# Side-chain replacements in a nanobody against a lipoyl-binding domain protein

The target was a lipoyl-binding domain-containing protein from an Actinomycetes bacterium, and the sequence used may represent just one domain of it. The binder was a nanobody, numbered here sequentially along its chain and not by an antibody scheme.

Target sequence: MASLIEHGEDLLVPERMIVAPGVGVFRTIGLNENSKLEAGQTVGMLDGPGTSVPIVSPFSGNLTSIIVEDGERLREGQPVAWLRVN

Starting nanobody: QVQLVETGGGLVQAGGSLRLSCAASGRISSNFVYAWFRQAPGTEREFVALILWDGRTKYADSVKGRFVISRDNDKNMAYLQMNSLKSEDTAIYYCGAFNTDGSGGSSSGAREIYWGQGTQVTVSS

The site on the target included an exposed strand from Glu15 to Val19, a loop bearing Pro58 and Phe59, and another running from Arg75 to Pro79, with Ile67, Glu72 and Trp82 nearby. At the start, the nanobody's CDR3 loop lay along the strand, CDR2 faced the region from Ile67 to Pro79, and framework residues covered the target's Trp82. Every structure and outcome below was computed, and none was measured in a laboratory. Each mutant was made from the running best, initially the starting nanobody, and compared with it.

1. F32Y, L52Y and R56D together left the modelled interface about as good as before, and were not kept. In CDR2, Asp56 formed a salt bridge with the target's Arg75, where Arg56 had put two positive charges side by side. Tyr52 also reached that arginine, while position 32 made no stable contact either way. However, the nanobody shifted, giving up contacts with the target's Ile67 and Pro79 made by its Leu50 and Val33, so gains and losses may have cancelled.

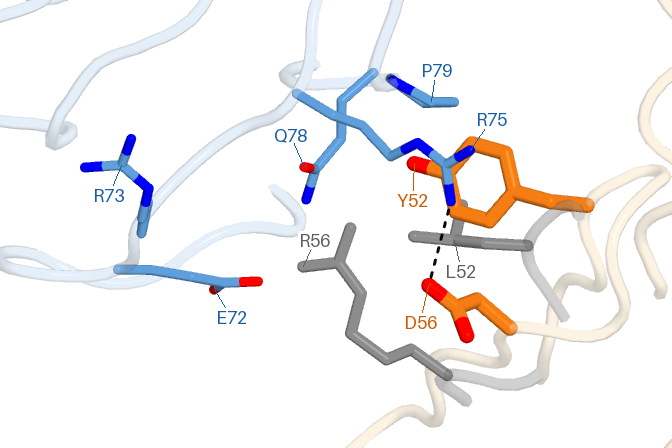
L52Y and R56D near the target's Arg75, Gln78 and Pro79, with old side chains in gray, new ones in orange and target residues in blue. Only one of the repeated predictions is pictured each time, with dashes for its possible hydrogen bonds; the discussion ignores those that don't recur across predictions.

2. The combination of R56S, G105S and G109Y was expected to enhance affinity, and became the running best. Ser56 removed the positive charge beside the target's Arg75, along with a hydrogen bond to its Gln78. In CDR3, Ser105 hydrogen-bonded to target Glu76, and Tyr109 laid its ring against target Pro58 and Phe59. The pose moved, and the backbone bonds to target Val19 and Met17 passed from nanobody positions 109 and 111 to 108 and 110. Less repulsion and more nonpolar contact could both have helped.

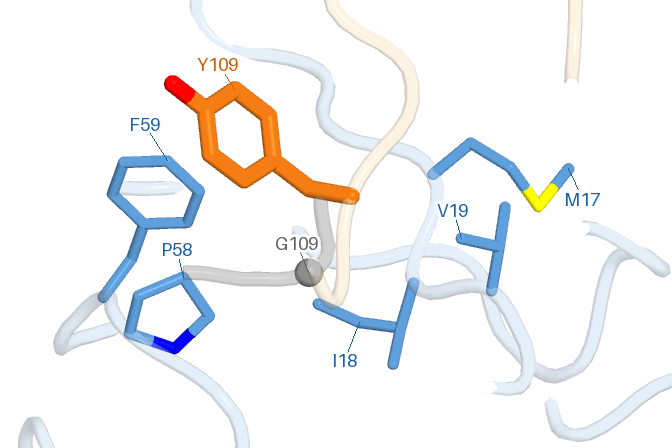
G109Y with the target's Met17, Val19, Pro58 and Phe59.

3. R111K alone was predicted to be harmless but no help, so the running best stayed. Neither arginine nor lysine at this CDR3 position held a lasting contact with the target in this pose, and the replacement preserved the positive charge.

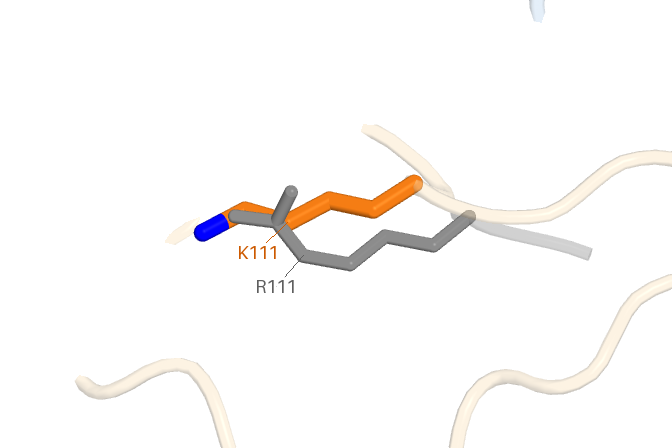
R111K, with no target residue close enough to be drawn.

4. With F98Y, G104D, S107D and R111K, the modelled interface improved greatly, and all four were carried forward. Tyr98 kept the phenylalanine's contact with target Met17, added target Val19, and used its hydroxyl to bond to the backbone of target Gly77. As the pose shifted, Lys111 paired its backbone with that of Met17, and the nanobody's framework Arg45 gained a salt bridge to target Glu15 and a contact with Trp82. Neither new aspartate touched the target consistently. Since R111K had done nothing alone, the gain presumably needed at least one of the other replacements.

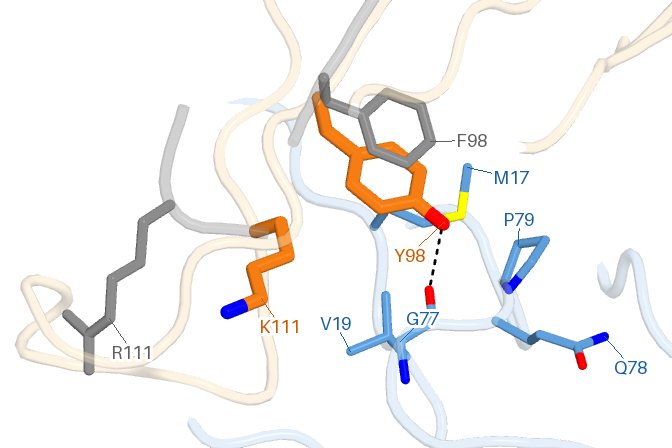
F98Y and R111K beside the target's Met17, Val19 and Gly77.

5. The mutant carrying L52G, W53N and K111W was far inferior by the score and was dropped. Leu52 had rested against the target's Gln78 and Pro79, and Trp53 against its Gly77, but the smaller glycine and asparagine held neither contact. Trp111 preserved the backbone bond to target Met17 and even reached Gly77. Stripping two nonpolar side chains from CDR2 seemed the likelier cause, although the replacements were not separated.

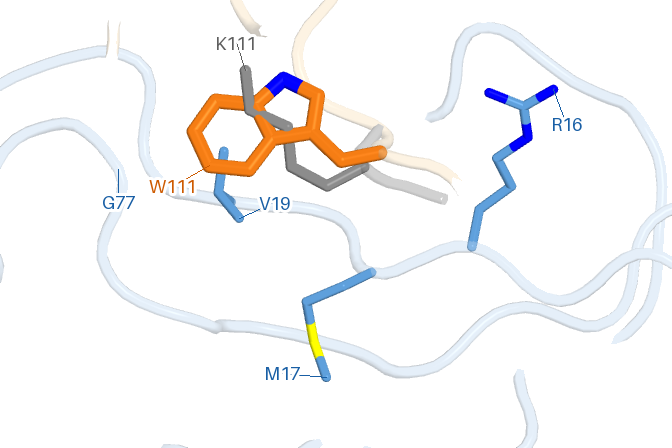
K111W with the target's Arg16, Met17, Val19 and Gly77.

6. F32Y, Y98F, D107S and K111R were predicted to be very harmful as a set, and were rejected. Without the hydroxyl, Phe98 could not bond to target Gly77, and it lost target Val19 too. Arg111 left the target strand, the framework's Arg45 lost its salt bridge to target Glu15, and positions 32 and 107 still had no stable partner. Three of these replacements reversed changes from mutant 4, and much of that mutant's contact pattern went with them.

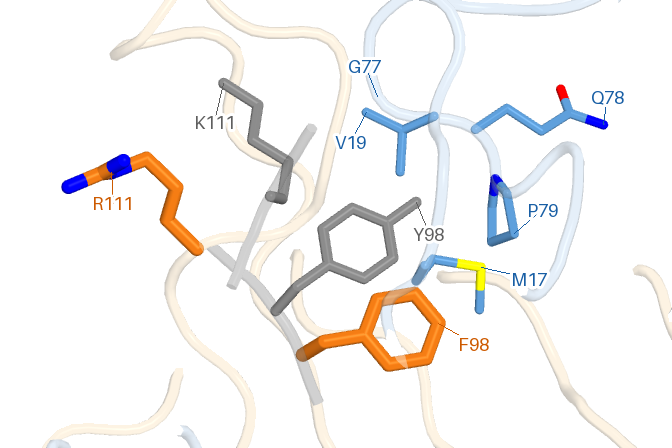
Y98F and K111R near the target's Met17, Val19 and Gly77.

7. The single replacement D107N was expected to reduce affinity, so Asp107 stayed. The asparagine actually gained a contact, with the target's Pro58, where the aspartate had no steady partner. The contacts therefore did not explain the result. The negative charge may have mattered at longer range, or helped to shape CDR3.

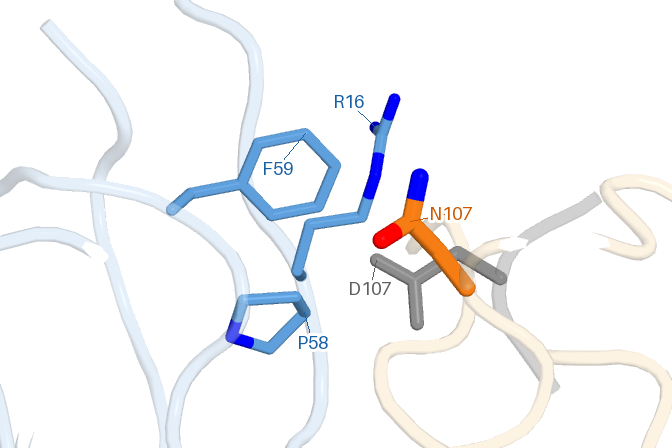
D107N with the target's Arg16, Pro58 and Phe59.

8. S56P proved superior by the score and gave a new running best. Serine and proline both only grazed the target's Arg75, so no new contact accounted for the gain. Proline restricts the backbone, and it may have steadied CDR2 in a shape that suited the target.

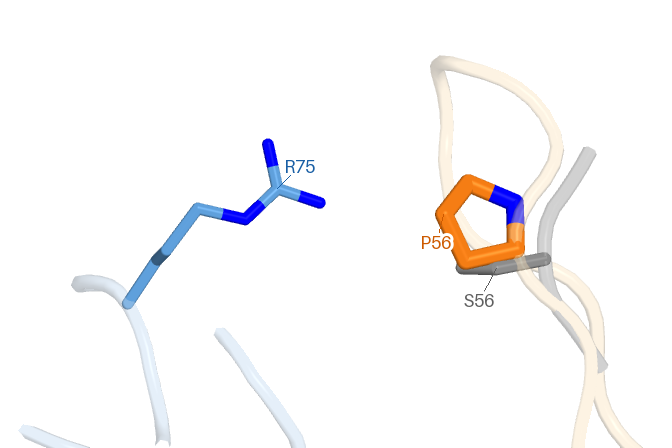
S56P beside the target's Arg75.

9. The modelled interface deteriorated with Y98R, D107E and A110M, which were discarded. Met110 spread over more of the target than alanine had, adding Ile18, Ser57 and Leu83, but lost the backbone hydrogen bond to target Arg16. Arg98 kept only target Met17, giving up Val19 and Gly77, and Glu107 just brushed target Pro58. The pose shifted and the nanobody's Arg45 salt bridge broke. Wider nonpolar contact apparently did not make up for the lost polar bonds.

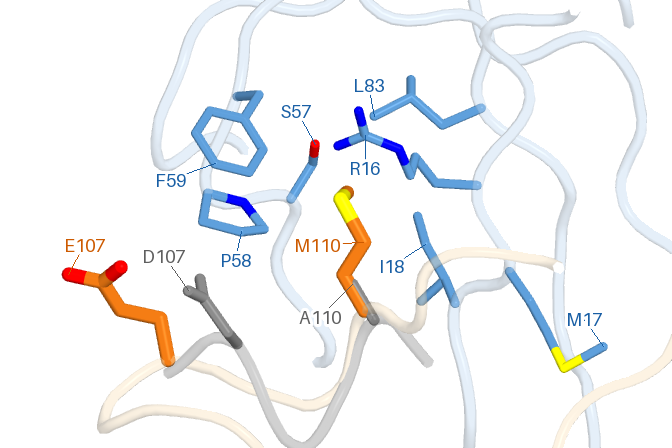
A110M and D107E with the target's Arg16, Ile18, Pro58, Phe59 and Leu83.

10. L50Y, S106A and D107N were predicted to be harmless overall, and the running best was unchanged. Tyr50 in CDR2 retained the leucine's contact with target Pro79, added target Ile67 and hydrogen-bonded to target Gln78. Positions 106 and 107 stayed clear of the target, while the nanobody's Arg45 lost its salt bridge. Because D107N had been unfavorable alone, Tyr50 may have offset it, but the tyrosine was never tested by itself.

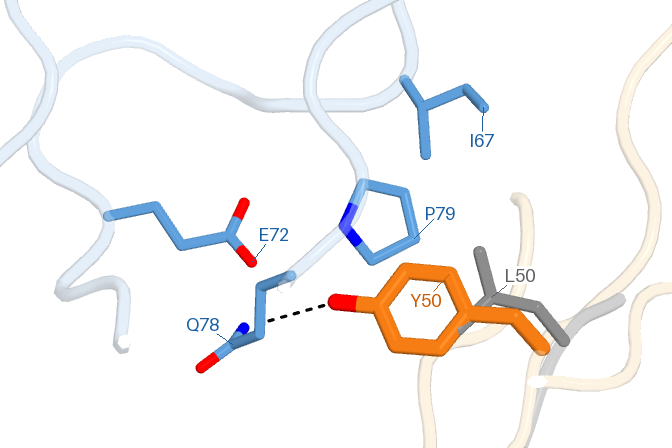
L50Y among the target's Ile67, Glu72, Gln78 and Pro79.

11. K58E, Y98R and A110Y were expected to reduce affinity sharply, and were not kept. The nanobody could not be placed reliably, so only the old contacts offered clues. Lys58 had formed a salt bridge with target Glu72, which a glutamate would tend to repel. The mutant also removed the Tyr98 hydroxyl and put a large ring where Ala110 had fitted against target Arg16, Pro58 and Phe59.

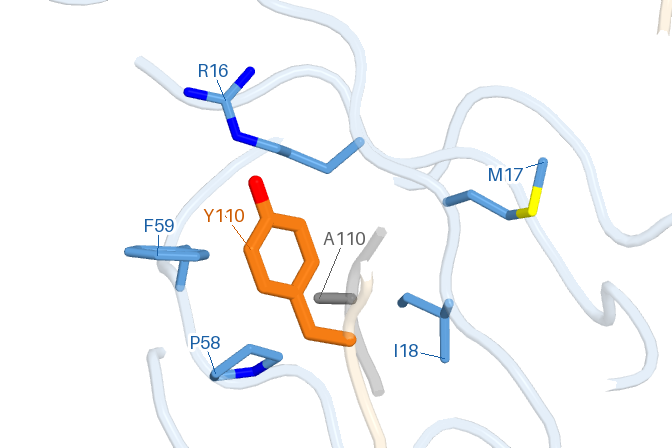
A110Y with the target's Arg16, Met17, Pro58 and Phe59.

12. Y98W on its own was inferior by the score, and tyrosine was retained. Tryptophan still met the target's Met17 and picked up Pro79, but lost Val19 and the hydrogen bond to Gly77. Phenylalanine and arginine had missed those same two contacts, suggesting that this spot suited a ring with a hydroxyl at its tip.

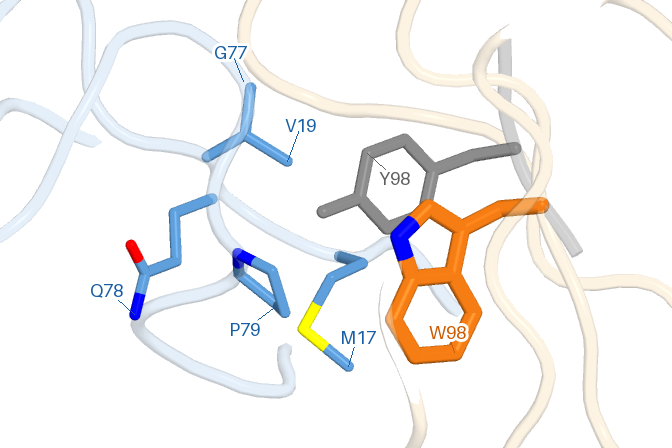
Y98W near the target's Met17, Val19, Gly77 and Pro79.

13. A110P was predicted to be strongly harmful and was rejected. Ala110 had hydrogen-bonded through its backbone to target Arg16 and nestled against target Pro58 and Phe59, whereas proline made only glancing contact with target Met17. The nanobody's Arg45 and Thr100 lost contacts as well. Proline's ring probably disturbed the backbone shape needed to follow the target strand.

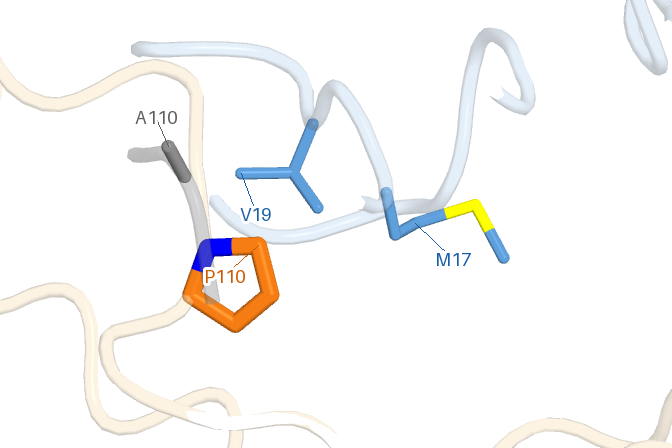
A110P near the target's Met17 and Val19, with the old binder laid onto the new pose.

14. After D54Y the modelled interface deteriorated, so Asp54 remained. The aspartate in CDR2 had formed a salt bridge with the target's Arg75. Tyrosine leaned against that arginine and hydrogen-bonded to target Gln78, yet these contacts seemed to be worth less than the charge pair they replaced.

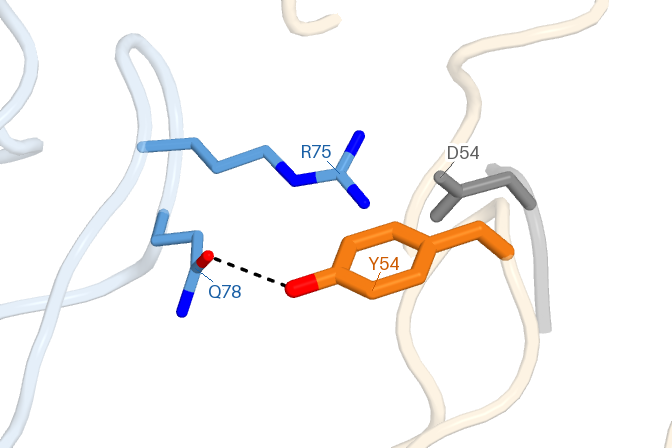
D54Y with the target's Arg75 and Gln78.

15. Combining W53G, T100S and I113N gave a mutant far inferior by the score, which was set aside. Ile113 had paired its backbone with target Glu15 and touched target Arg16, Met17 and Trp82. In the shifted pose, polar Asn113 kept only slight contacts and no backbone bond. Gly53 lost target Gly77, although Ser100 gained a hydrogen bond to it. Losing the isoleucine, the tryptophan or both plausibly outweighed that bond.

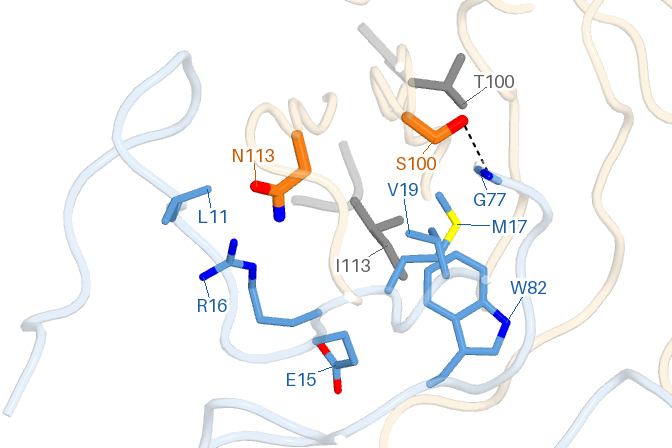
I113N and T100S with the target's Glu15, Arg16, Met17, Gly77 and Trp82.

16. L52Y, W53R and P56S were expected to reduce affinity greatly, and none was adopted. Tyr52 touched the target's Gln78 and Pro79, but Arg53 lost the tryptophan's contact with target Gly77, and Ser56 undid the favorable proline. Farther away, the nanobody's Ile113 lost its backbone bond to target Glu15. A positive charge in the loop facing target Arg75 may have added to the cost.

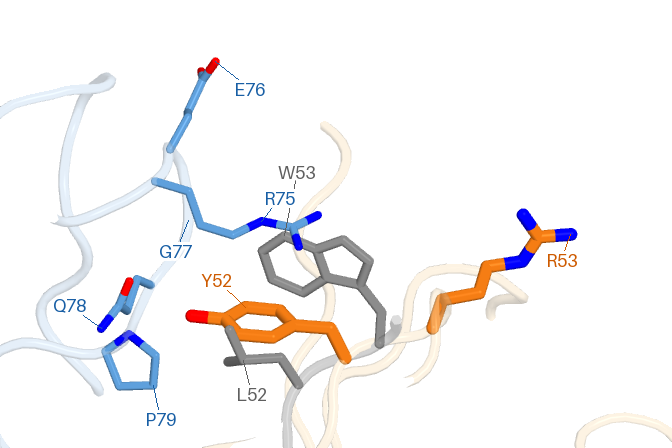
L52Y and W53R along the target's loop from Arg75 to Pro79.

17. With W53R, P56R, K58Y and K111A, the modelled interface deteriorated severely, and the running best stood. No dependable arrangement of the complex emerged. The mutant removed the Lys58 salt bridge to target Glu72, shortened a side chain that had touched target Val19, and put two arginines in the loop facing target Arg75. Poor charge matching was a reasonable suspect, though no replacement could be singled out.

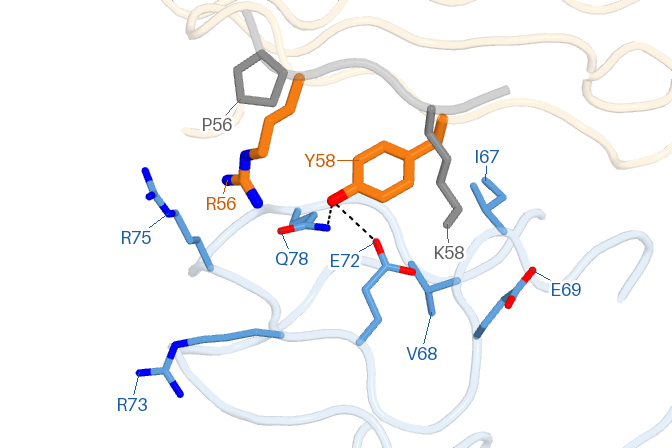
K58Y and P56R with the target's Ile67, Glu72, Arg75 and Gln78.

18. The set L52Y, D107S and K111R was predicted to be highly harmful and was discarded. Locally it looked sound: Tyr52 added a hydrogen bond to target Gln78, Ser107 touched target Pro58, and Arg111 kept the lysine's contacts. Elsewhere, the nanobody's Arg45, Trp53 and Tyr98 lost their contacts with target Glu15, Gly77 and Val19, respectively. Those losses and the removal of Asp107 may have contributed, but the new contacts did not explain so large a drop.

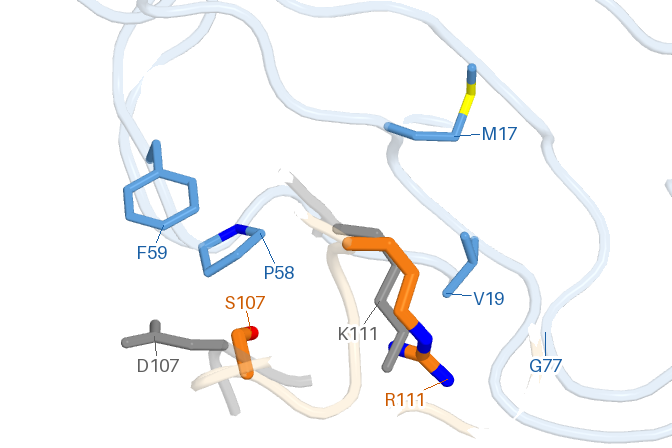
K111R and D107S with the target's Met17, Val19, Pro58 and Phe59.

19. Y98W, Y109R, A110G and E112M together were far inferior by the score, and were not carried forward. Trp98 again lacked the bond to target Gly77. Arg109 maintained backbone pairing with target Val19 but lost the tyrosine's side-chain contacts with Val19 and Glu76. Gly110 only skimmed the surface that alanine had filled, and Met112 added a contact with target Val13. The hold of CDR3 appeared to have loosened at several points at once.

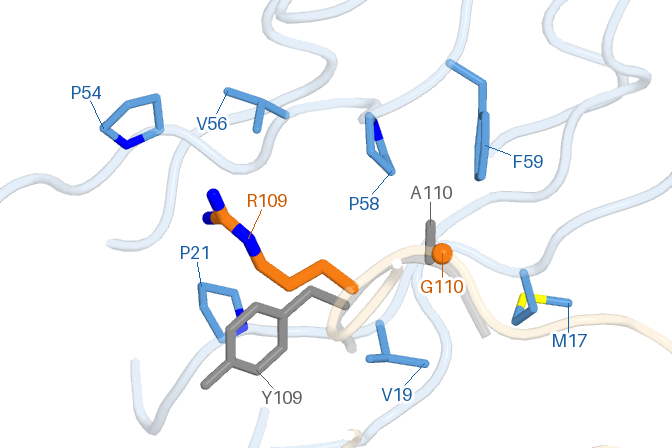
Y109R and A110G near the target's Met17, Val19, Pro21, Pro58 and Phe59.

The best design overall was mutant 8, which differed from the start by R56P, F98Y, G104D, G105S, S107D, G109Y and R111K. It was far superior to the starting nanobody by the score, and its interface was predicted with confidence.

Final nanobody: QVQLVETGGGLVQAGGSLRLSCAASGRISSNFVYAWFRQAPGTEREFVALILWDGPTKYADSVKGRFVISRDNDKNMAYLQMNSLKSEDTAIYYCGAYNTDGSDSSDSYAKEIYWGQGTQVTVSS

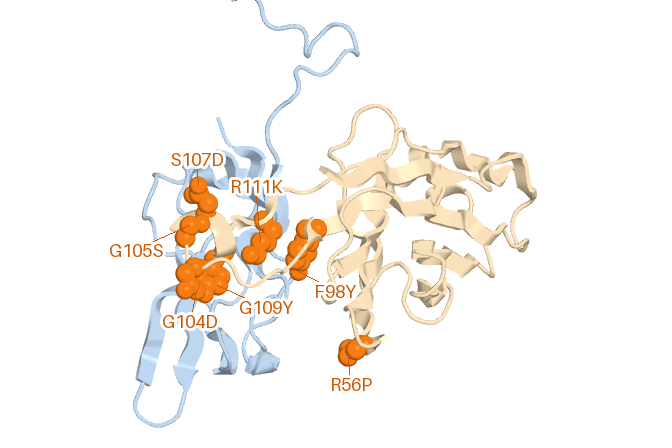
The whole final complex, with the target in pale blue, the binder in pale orange and the side chains that differ from the start as orange spheres.

Above all, the predictions favored a CDR3 that followed the target's strand, with the backbones of Tyr109, Lys111 and Ile113 bonded to target Val19, Met17 and Glu15. Position 110 suited a small alanine, and position 113 a nonpolar side chain reaching the target's Trp82, which the framework's Phe37, Arg45 and Trp115 also covered. Tyrosines at 98 and 109 combined ring contact with hydrogen bonds to target Gly77 and Glu76. Asp107 was preferred despite having no steady contact.

In CDR2, the predictions favored nonpolar Leu52 and Trp53 against the target's Gly77 and Gln78, and proline at 56. Opposite charges paired the nanobody's Asp54, Lys58 and Arg45 with the target's Arg75, Glu72 and Glu15. The clearest changes to avoid, each tested alone, were proline at 110, tryptophan at 98, tyrosine at 54 and asparagine at 107. Mutants that shrank positions 52, 53 or 113, replaced Lys58 or added arginines to CDR2 also fared poorly, though only as combinations. Extra contact alone was no guide to predicted affinity, particularly when it came at the expense of an existing hydrogen bond or salt bridge.